Side-chain edits to an antibody Fv directed at molybdopterin converting factor

This site on molybdopterin converting factor asks a binder to satisfy two kinds of chemistry at once. Acidic side chains, costly to bury without polar partners, lie beside a largely helical patch of aromatic and aliphatic residues.

Target sequence: MEIQIISFGKISEFIAHQKLEISDISNTDELKAYLETSFPLLSNMKYKLSLNKDIVQENTAISNQDTVGIMPPFSGG

Starting Fv: VH: EVQLQQSGAELVKPGASVKLSCTASGFPLIFFTMHWVKQRPEKGLEWIGRIGPKSGETKYDPKFQDKATITADTSSNTAYLQLSSLTSEDTAVYYCAGGPGIVIDYWGQGTTLTVSS VL: DIQMTQSPASLSASVGETVTITCRASGNIYGLLAWYQQKQGKSPQLLVYNAAYLADGVPSRFSGSGSGTQYSLKINSLQPEDFGSYYCQHYQRTPWTFGGGTKLEIK

The two are predicted to dock like this:
Amino acid sequence: MEIQIISFGKISEFIAHQKLEISDISNTDELKAYLETSFPLLSNMKYKLSLNKDIVQENTAISNQDTVGIMPPFSGG
Amino acid sequence: EVQLQQSGAELVKPGASVKLSCTASGFPLIFFTMHWVKQRPEKGLEWIGRIGPKSGETKYDPKFQDKATITADTSSNTAYLQLSSLTSEDTAVYYCAGGPGIVIDYWGQGTTLTVSS
Amino acid sequence: DIQMTQSPASLSASVGETVTITCRASGNIYGLLAWYQQKQGKSPQLLVYNAAYLADGVPSRFSGSGSGTQYSLKINSLQPEDFGSYYCQHYQRTPWTFGGGTKLEIK
Repeated sequence: MEIQIISFGKISEFIAHQKLEISDISNTDELKAYLETSFPLLSNMKYKLSLNKDIVQENTAISNQDTVGIMPPFSGG
Repeated sequence: EVQLQQSGAELVKPGASVKLSCTASGFPLIFFTMHWVKQRPEKGLEWIGRIGPKSGETKYDPKFQDKATITADTSSNTAYLQLSSLTSEDTAVYYCAGGPGIVIDYWGQGTTLTVSS
Repeated sequence: DIQMTQSPASLSASVGETVTITCRASGNIYGLLAWYQQKQGKSPQLLVYNAAYLADGVPSRFSGSGSGTQYSLKINSLQPEDFGSYYCQHYQRTPWTFGGGTKLEIK
């Protein structure tokens, strides 16, 4: 499947806005693990995912052409 | 430790088919993306294709679409490359390679295929 | 499909010199580029991922850089163990094409 990545703040310095081709990933927990493995700097920082503009608070299914936001927390974490 | 162990060297006749194997240890294959790469001595590295072993989804370079078939058996932690209608142009070293992310972290030792009459 | 143009095809240099190998992509690859080292008779080994990040255990004399369509691998203070072949590869979208390779020979 293909998803749209949108990155914010310092994350945009090492993960560009782009379409990302992925396989064997069907939910946000799997996507988080994939992103941290693919972009190891991400595993060294706090961040939030959004799925179609909604902050991900629990494991959620991902569909083809979904938009995933990757953002630092606003509380200075 | 993650290791990719490939099957032994093959000597085959033109027109035959061959099936090469790559067994992962130290990490479940179901969490890998597995790639196959061809190398002829003077031609460098060529990406053949990949498989997502969980879904079985494959992607190929168009020039290998009718030559190569990639499969995986997650119960044996093994990926396969089948090459059909072999010619002398198929004589090469074949690598399996992969990892759990987008980056290829691990490479097998290579399997030498010689196609000779 | 995105094609990778790697240069030079071969390079001869002395121990202690600094060398640079380049790859040009035919379209934007957003930093999704790896560099591999292959010593004769061995499998390729990951040196650099995501254009600029060293793989574990790679000496700091190696560095990657670039963005968009232009990328390079720099080797400072060449050591005898650095000779071999070097390949770039993009992974922005399938097919994941390799550059043509650079054979580095030590004088």

All structures described here, and all gains, losses and unchanged outcomes, are computed estimates rather than measurements. The prefixes H: and L: mark the binder's heavy and light chains, and target residues carry no prefix. Numbering is sequential along each chain.

In the starting model, CDR-H2 meets Asp24 and Glu30, and CDR-H3 rests against Thr37 and Ser38. The light chain covers Phe39, Pro40 and Leu41 and reaches Ala16, Gln18 and Glu21. Each trial is compared with its parent, the best design up to that point.

(1) When H:Pro100→Arg/H:Ile102→Leu is applied, binding is predicted to strengthen. In CDR-H3, H:Leu102 keeps the packing and backbone hydrogen bond to Ser38 and adds packing against Tyr34 and Phe39. H:Arg100 only grazes Tyr34 and Thr37, whereas proline rests against Thr37. Elsewhere, L:Gln92 gains a hydrogen bond to Gln18. Better hydrophobic coverage is a plausible cause, although this trial cannot separate the edits. Both are carried forward.

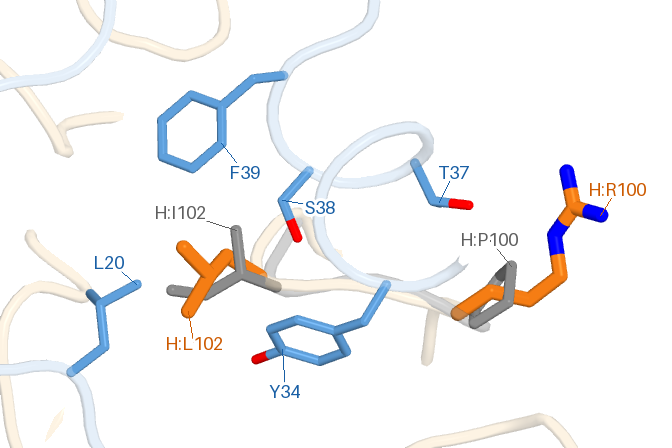
H:Pro100→Arg/H:Ile102→Leu is shown with old side chains in gray, new ones in orange, and target Leu20, Tyr34, Thr37, Ser38 and Phe39 in blue. Dashes in these pictures mark polar contacts in a single prediction; only those that persist from model to model count as bonds in the text.

(2) The predicted affinity with H:Arg50→Thr/L:Tyr49→Leu roughly equals that of the parent, which is retained. The CDR-H2 edit removes a salt bridge to Glu21, while the framework leucine takes over tyrosine's contact with Pro40. L:Tyr53 also reaches Pro40, and L:Gln92 loses its bond to Gln18. The two lost polar contacts appear dispensable or compensated.

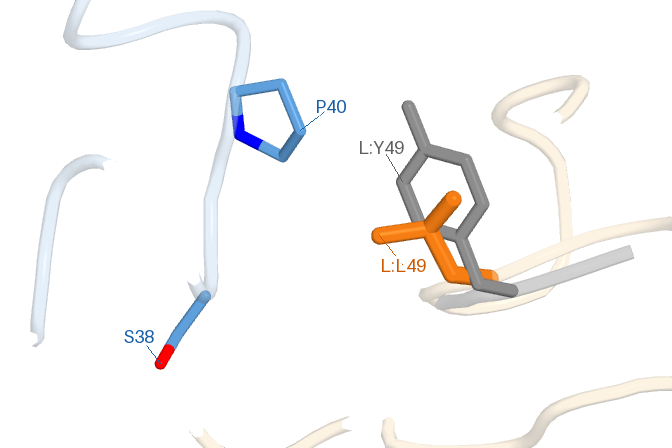
L:Tyr49→Leu is shown beside target Ser38 and Pro40.

(3) Modelling estimates that H:Pro53→Ser leaves binding about the same, and the parent stands. This CDR-H2 proline only brushes Asp24, whereas serine forms a backbone hydrogen bond to it. Greater loop flexibility may offset the new bond.

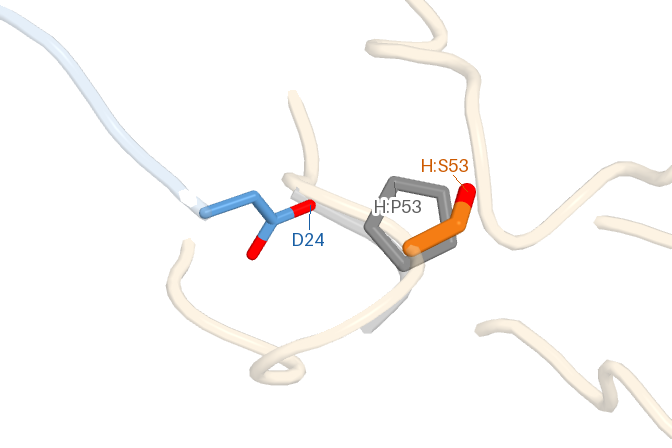
H:Pro53→Ser is shown beside target Asp24.

(4) Built from the parent, the L:Tyr49→Asn variant is the weaker predicted binder and is dropped. Packing against Pro40 gives way to marginal contact with Thr37, Ser38 and Pro40. Hydrogen bonds from L:Asn50 to the Ser38 backbone and from L:Gln92 to Gln18 also disappear. A short polar amide probably covers the proline ring less well than tyrosine or leucine does.

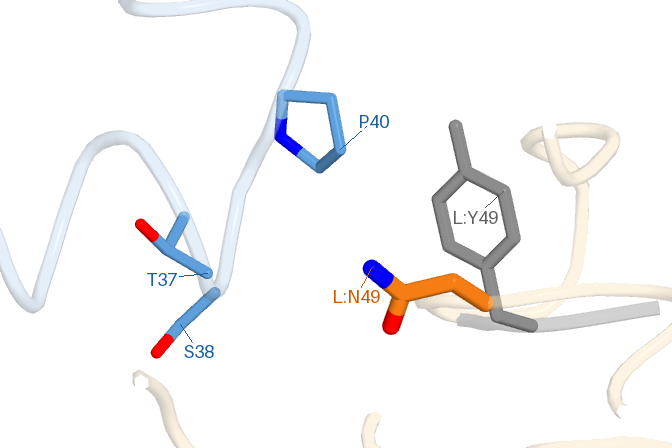
L:Tyr49→Asn is shown with target Thr37, Ser38 and Pro40.

(5) H:Pro53→Ile/H:Gly56→Asn is expected to lower affinity and is not kept. Both original CDR-H2 residues lightly touch Asp24. Isoleucine gains a backbone hydrogen bond to it, while asparagine has no lasting contact. H:Phe31 now lies against Ile25 and Glu30, but H:Arg50 loses its salt bridge to Glu21. Since trial 2 tolerates that loss, strain in the loop may contribute, and either edit could be responsible.

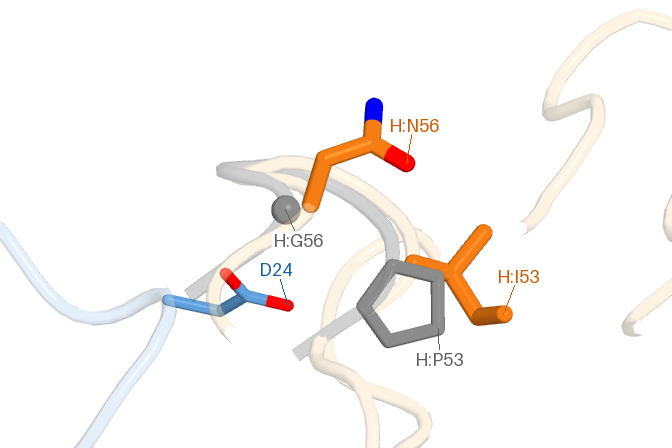
H:Pro53→Ile/H:Gly56→Asn is shown beside target Asp24.

(6) With H:Gly101→Gln applied, modelled binding weakens sharply, so the parent stays. This CDR-H3 glycine skims Tyr34, Thr37 and Ser38, and the variant cannot be placed reliably on the target. The loop probably passes too close to the helix to fit glutamine.

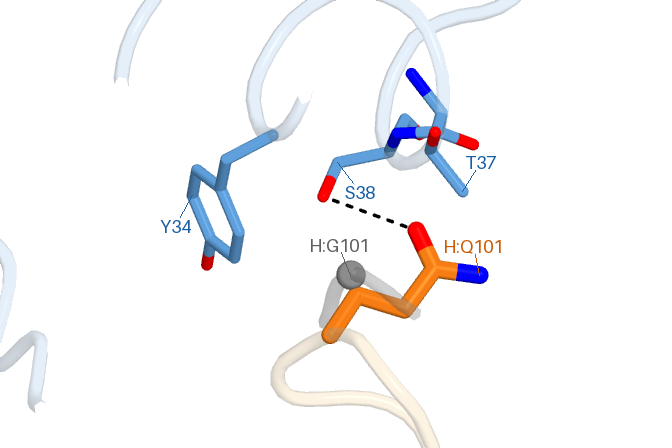
H:Gly101→Gln is shown with target Tyr34, Thr37 and Ser38.

(7) The computed affinity with H:Arg100→Asp trails far behind that of the parent, and the edit is discarded. No dependable binding arrangement emerges, which arginine's slight contact with Tyr34 and Thr37 does not explain. Reversing the charge near an acidic surface may cause repulsion, or aspartate may reshape CDR-H3.

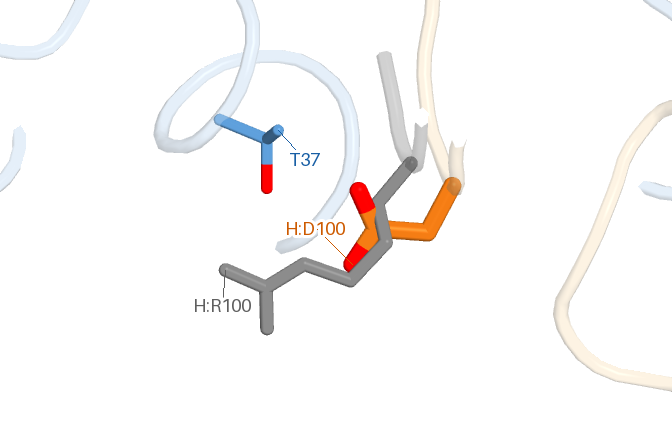
H:Arg100→Asp is shown beside target Thr37.

(8) Modelling estimates that H:Leu102→Arg greatly diminishes binding, so leucine remains. Leucine lies against Tyr34, Ser38 and Phe39, whereas the variant has no well-defined position on the target. Burying a long, charged side chain in this aromatic patch is probably costly.

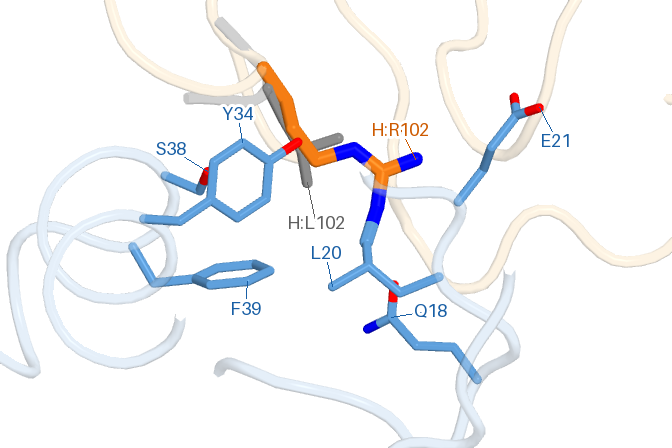
H:Leu102→Arg is shown among target Gln18, Leu20, Glu21, Tyr34, Ser38 and Phe39.

(9) The H:Gly99→Ser variant is a stronger predicted binder than its parent and becomes the new parent. Neither residue at this CDR-H3 position makes sustained contact with the target, so contacts do not account for the gain. Serine may restrict the loop to a more suitable shape.

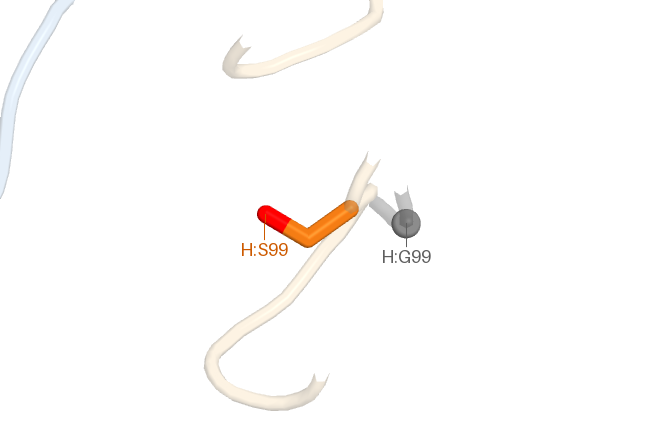
H:Gly99→Ser is shown with no target residue close enough to draw.

(10) L:Tyr30→His is expected to leave affinity essentially intact and is not adopted. In CDR-L1, histidine rests against Ala16 and Gln18 just as tyrosine does, suggesting that either flat ring covers this surface adequately.

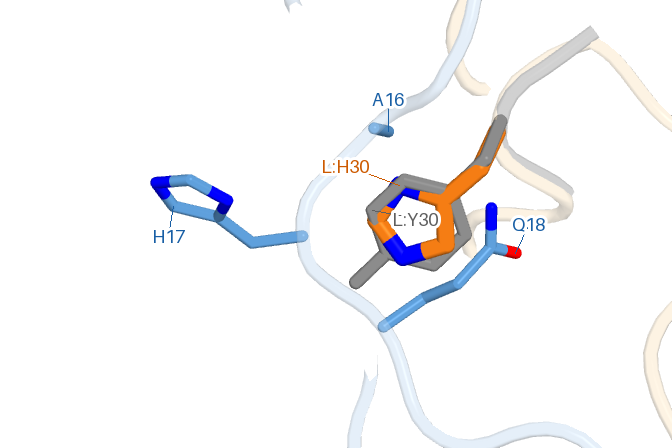
L:Tyr30→His is shown with target Ala16, His17 and Gln18.

(11) When H:Ser55→Glu is applied, binding is predicted to weaken greatly, and serine stays. This CDR-H2 serine holds Asp24 through backbone and side-chain hydrogen bonds, while the variant yields no trustworthy complex. Replacing a small hydrogen-bond donor with a larger carboxylate likely repels and crowds the aspartate.

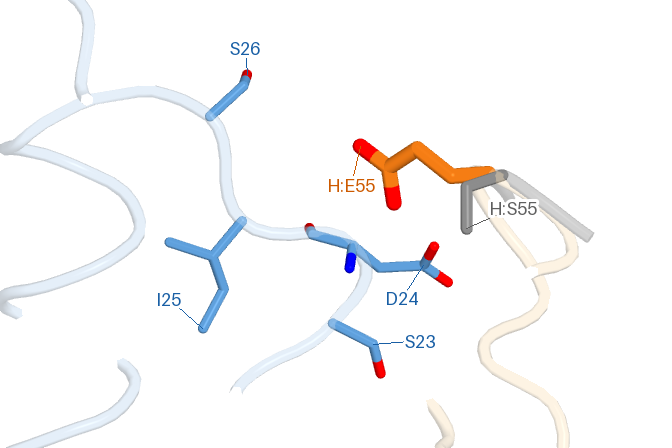
H:Ser55→Glu is overlaid on the parent's pose beside target Ser23, Asp24, Ile25 and Ser26.

(12) The predicted affinity with H:Lys54→Ser falls far below that of the parent, which is retained. Serine still lies against Asp24, but lysine's backbone hydrogen bond to that residue and its salt bridge to Glu30 are gone. A long, positive side chain seems well matched to this acidic pair.

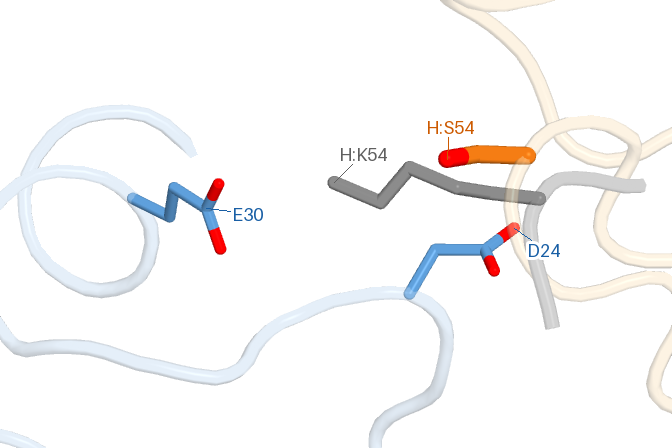
H:Lys54→Ser is shown with target Asp24 and Glu30.

(13) Modelling indicates that H:Phe32→Lys diminishes binding, and the edit is dropped. The CDR-H1 phenylalanine only grazes Asp24, and lysine makes no persistent contact despite its complementary charge. So small a contact change explains little, and the ring may instead support the neighbouring loops.

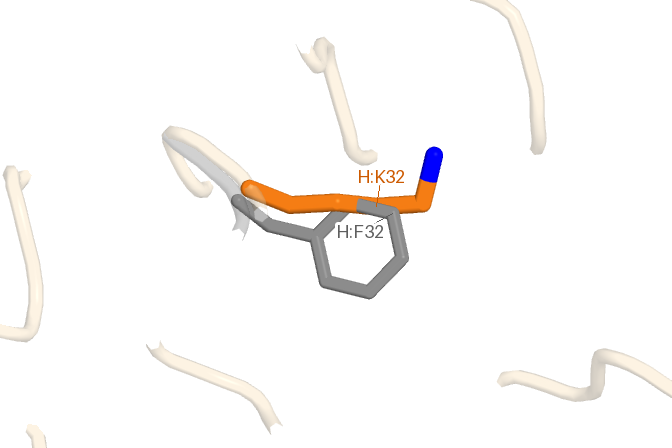
H:Phe32→Lys is shown with no target residue within drawing range.

(14) The H:Leu102→Ile variant, which restores the starting residue, is a weaker predicted binder than the parent and is not kept. Isoleucine retains the Tyr34 and Ser38 contacts but trades Phe39 for Leu20, and L:Gln92 loses its bond to Gln18. This isolates a benefit of leucine, whose branching probably gives better access to Phe39.

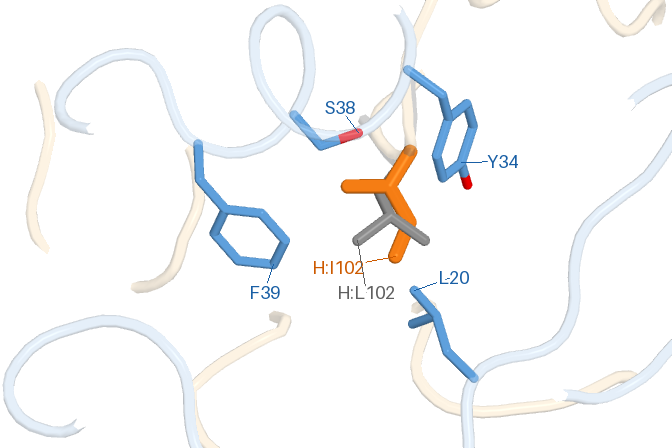
H:Leu102→Ile is shown with target Leu20, Tyr34, Ser38 and Phe39.

(15) H:Leu102→Tyr is expected to lower affinity severely, so the parent stands. Leucine's fit against Tyr34, Ser38 and Phe39 gives way to an uncertain placement of the binder. Together with the arginine and isoleucine results, this suggests a space that selects for size and shape as well as hydrophobicity.

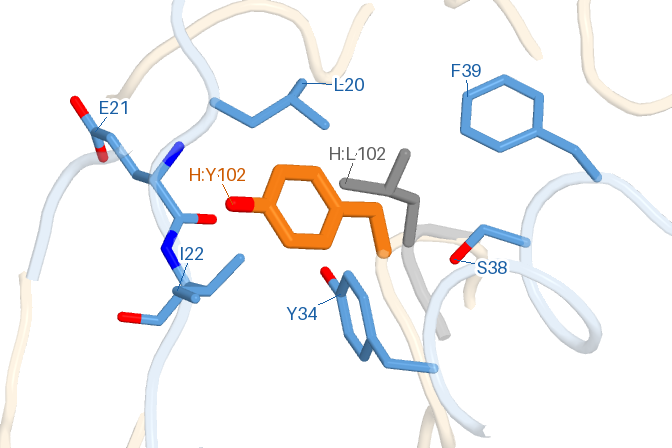
H:Leu102→Tyr is overlaid on the parent's pose among target Leu20, Glu21, Ile22, Tyr34, Ser38 and Phe39.

(16) With H:Gly101→Ser applied, computed binding weakens greatly, and glycine stays. Serine presses against Thr37 and Ser38, which glycine only skims, and H:Glu57 gains a hydrogen bond to the Met1 backbone. These added contacts do not explain the loss. Since glutamine also fares badly, the position may require glycine's minimal size or backbone freedom.

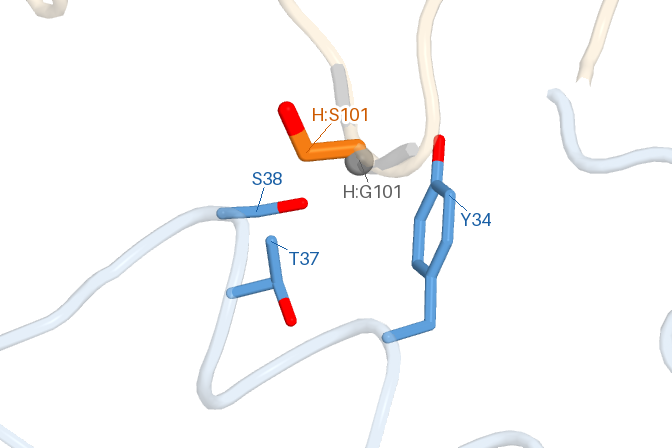
H:Gly101→Ser is shown with target Tyr34, Thr37 and Ser38.

(17) The predicted affinity with L:Tyr49→Leu alone about equals that of the parent, which is retained. Leucine preserves the packing against Pro40, and L:Tyr53 joins in. Set against asparagine's result, this suggests that nonpolar surface matters more here than tyrosine's hydroxyl or aromaticity.

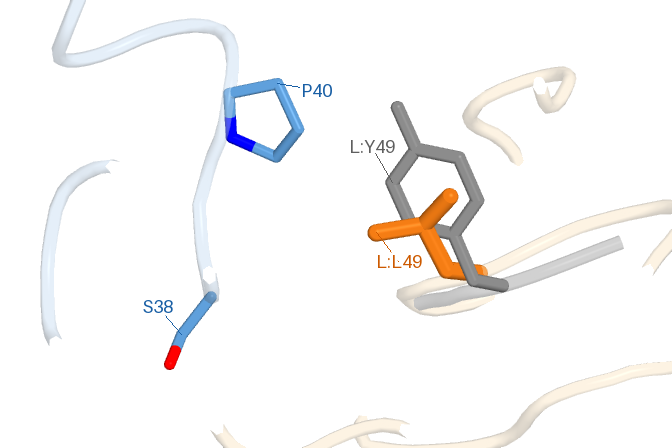
L:Tyr49→Leu is shown next to target Ser38 and Pro40.

The best design comes from trial 9 and carries H:Gly99→Ser/H:Pro100→Arg/H:Ile102→Leu. It is predicted to bind far better than the starting Fv, and its interface is modelled with confidence.

Final Fv: VH: EVQLQQSGAELVKPGASVKLSCTASGFPLIFFTMHWVKQRPEKGLEWIGRIGPKSGETKYDPKFQDKATITADTSSNTAYLQLSSLTSEDTAVYYCAGSRGLVIDYWGQGTTLTVSS VL: DIQMTQSPASLSASVGETVTITCRASGNIYGLLAWYQQKQGKSPQLLVYNAAYLADGVPSRFSGSGSGTQYSLKINSLQPEDFGSYYCQHYQRTPWTFGGGTKLEIK

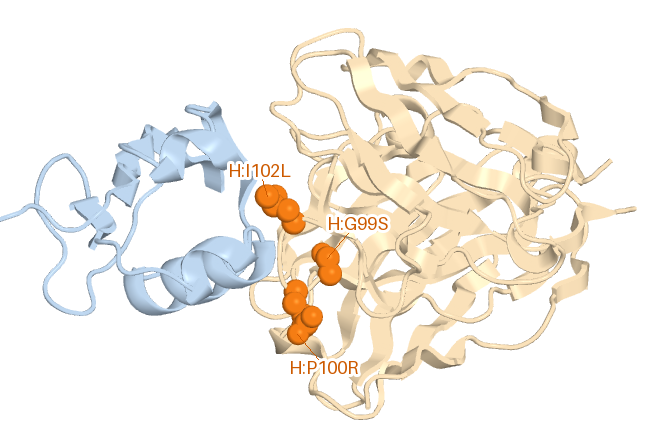
The whole final complex is shown with the target in pale blue, the binder in pale orange and the side chains changed from the start as orange spheres.

Opposite the target's acidic residues, the predictions favor positive charge and hydrogen-bond donors, chiefly H:Lys54 for Asp24 and Glu30 and the small hydroxyl of H:Ser55 for Asp24. L:Thr94 and H:Arg50 engage Glu21, although the arginine appears replaceable. Against the helical patch, they favor leucine at H:102 and glycine at H:101, supported by serine at H:99. Arginine is preferred to aspartate at H:100, but its advantage over proline is not isolated.

On the light chain, tyrosine or leucine serves at L:49 and tyrosine or histidine at L:30. L:Leu32, L:Asn50 and L:Tyr53 complete the contact with Ser38, Phe39 and Leu41, though no edit tests them. The predictions disfavor acidic residues at H:55 and H:100, a side chain at H:101, bulky, charged or β-branched residues at H:102, a short polar residue at H:54 or L:49, and lysine in place of H:Phe32.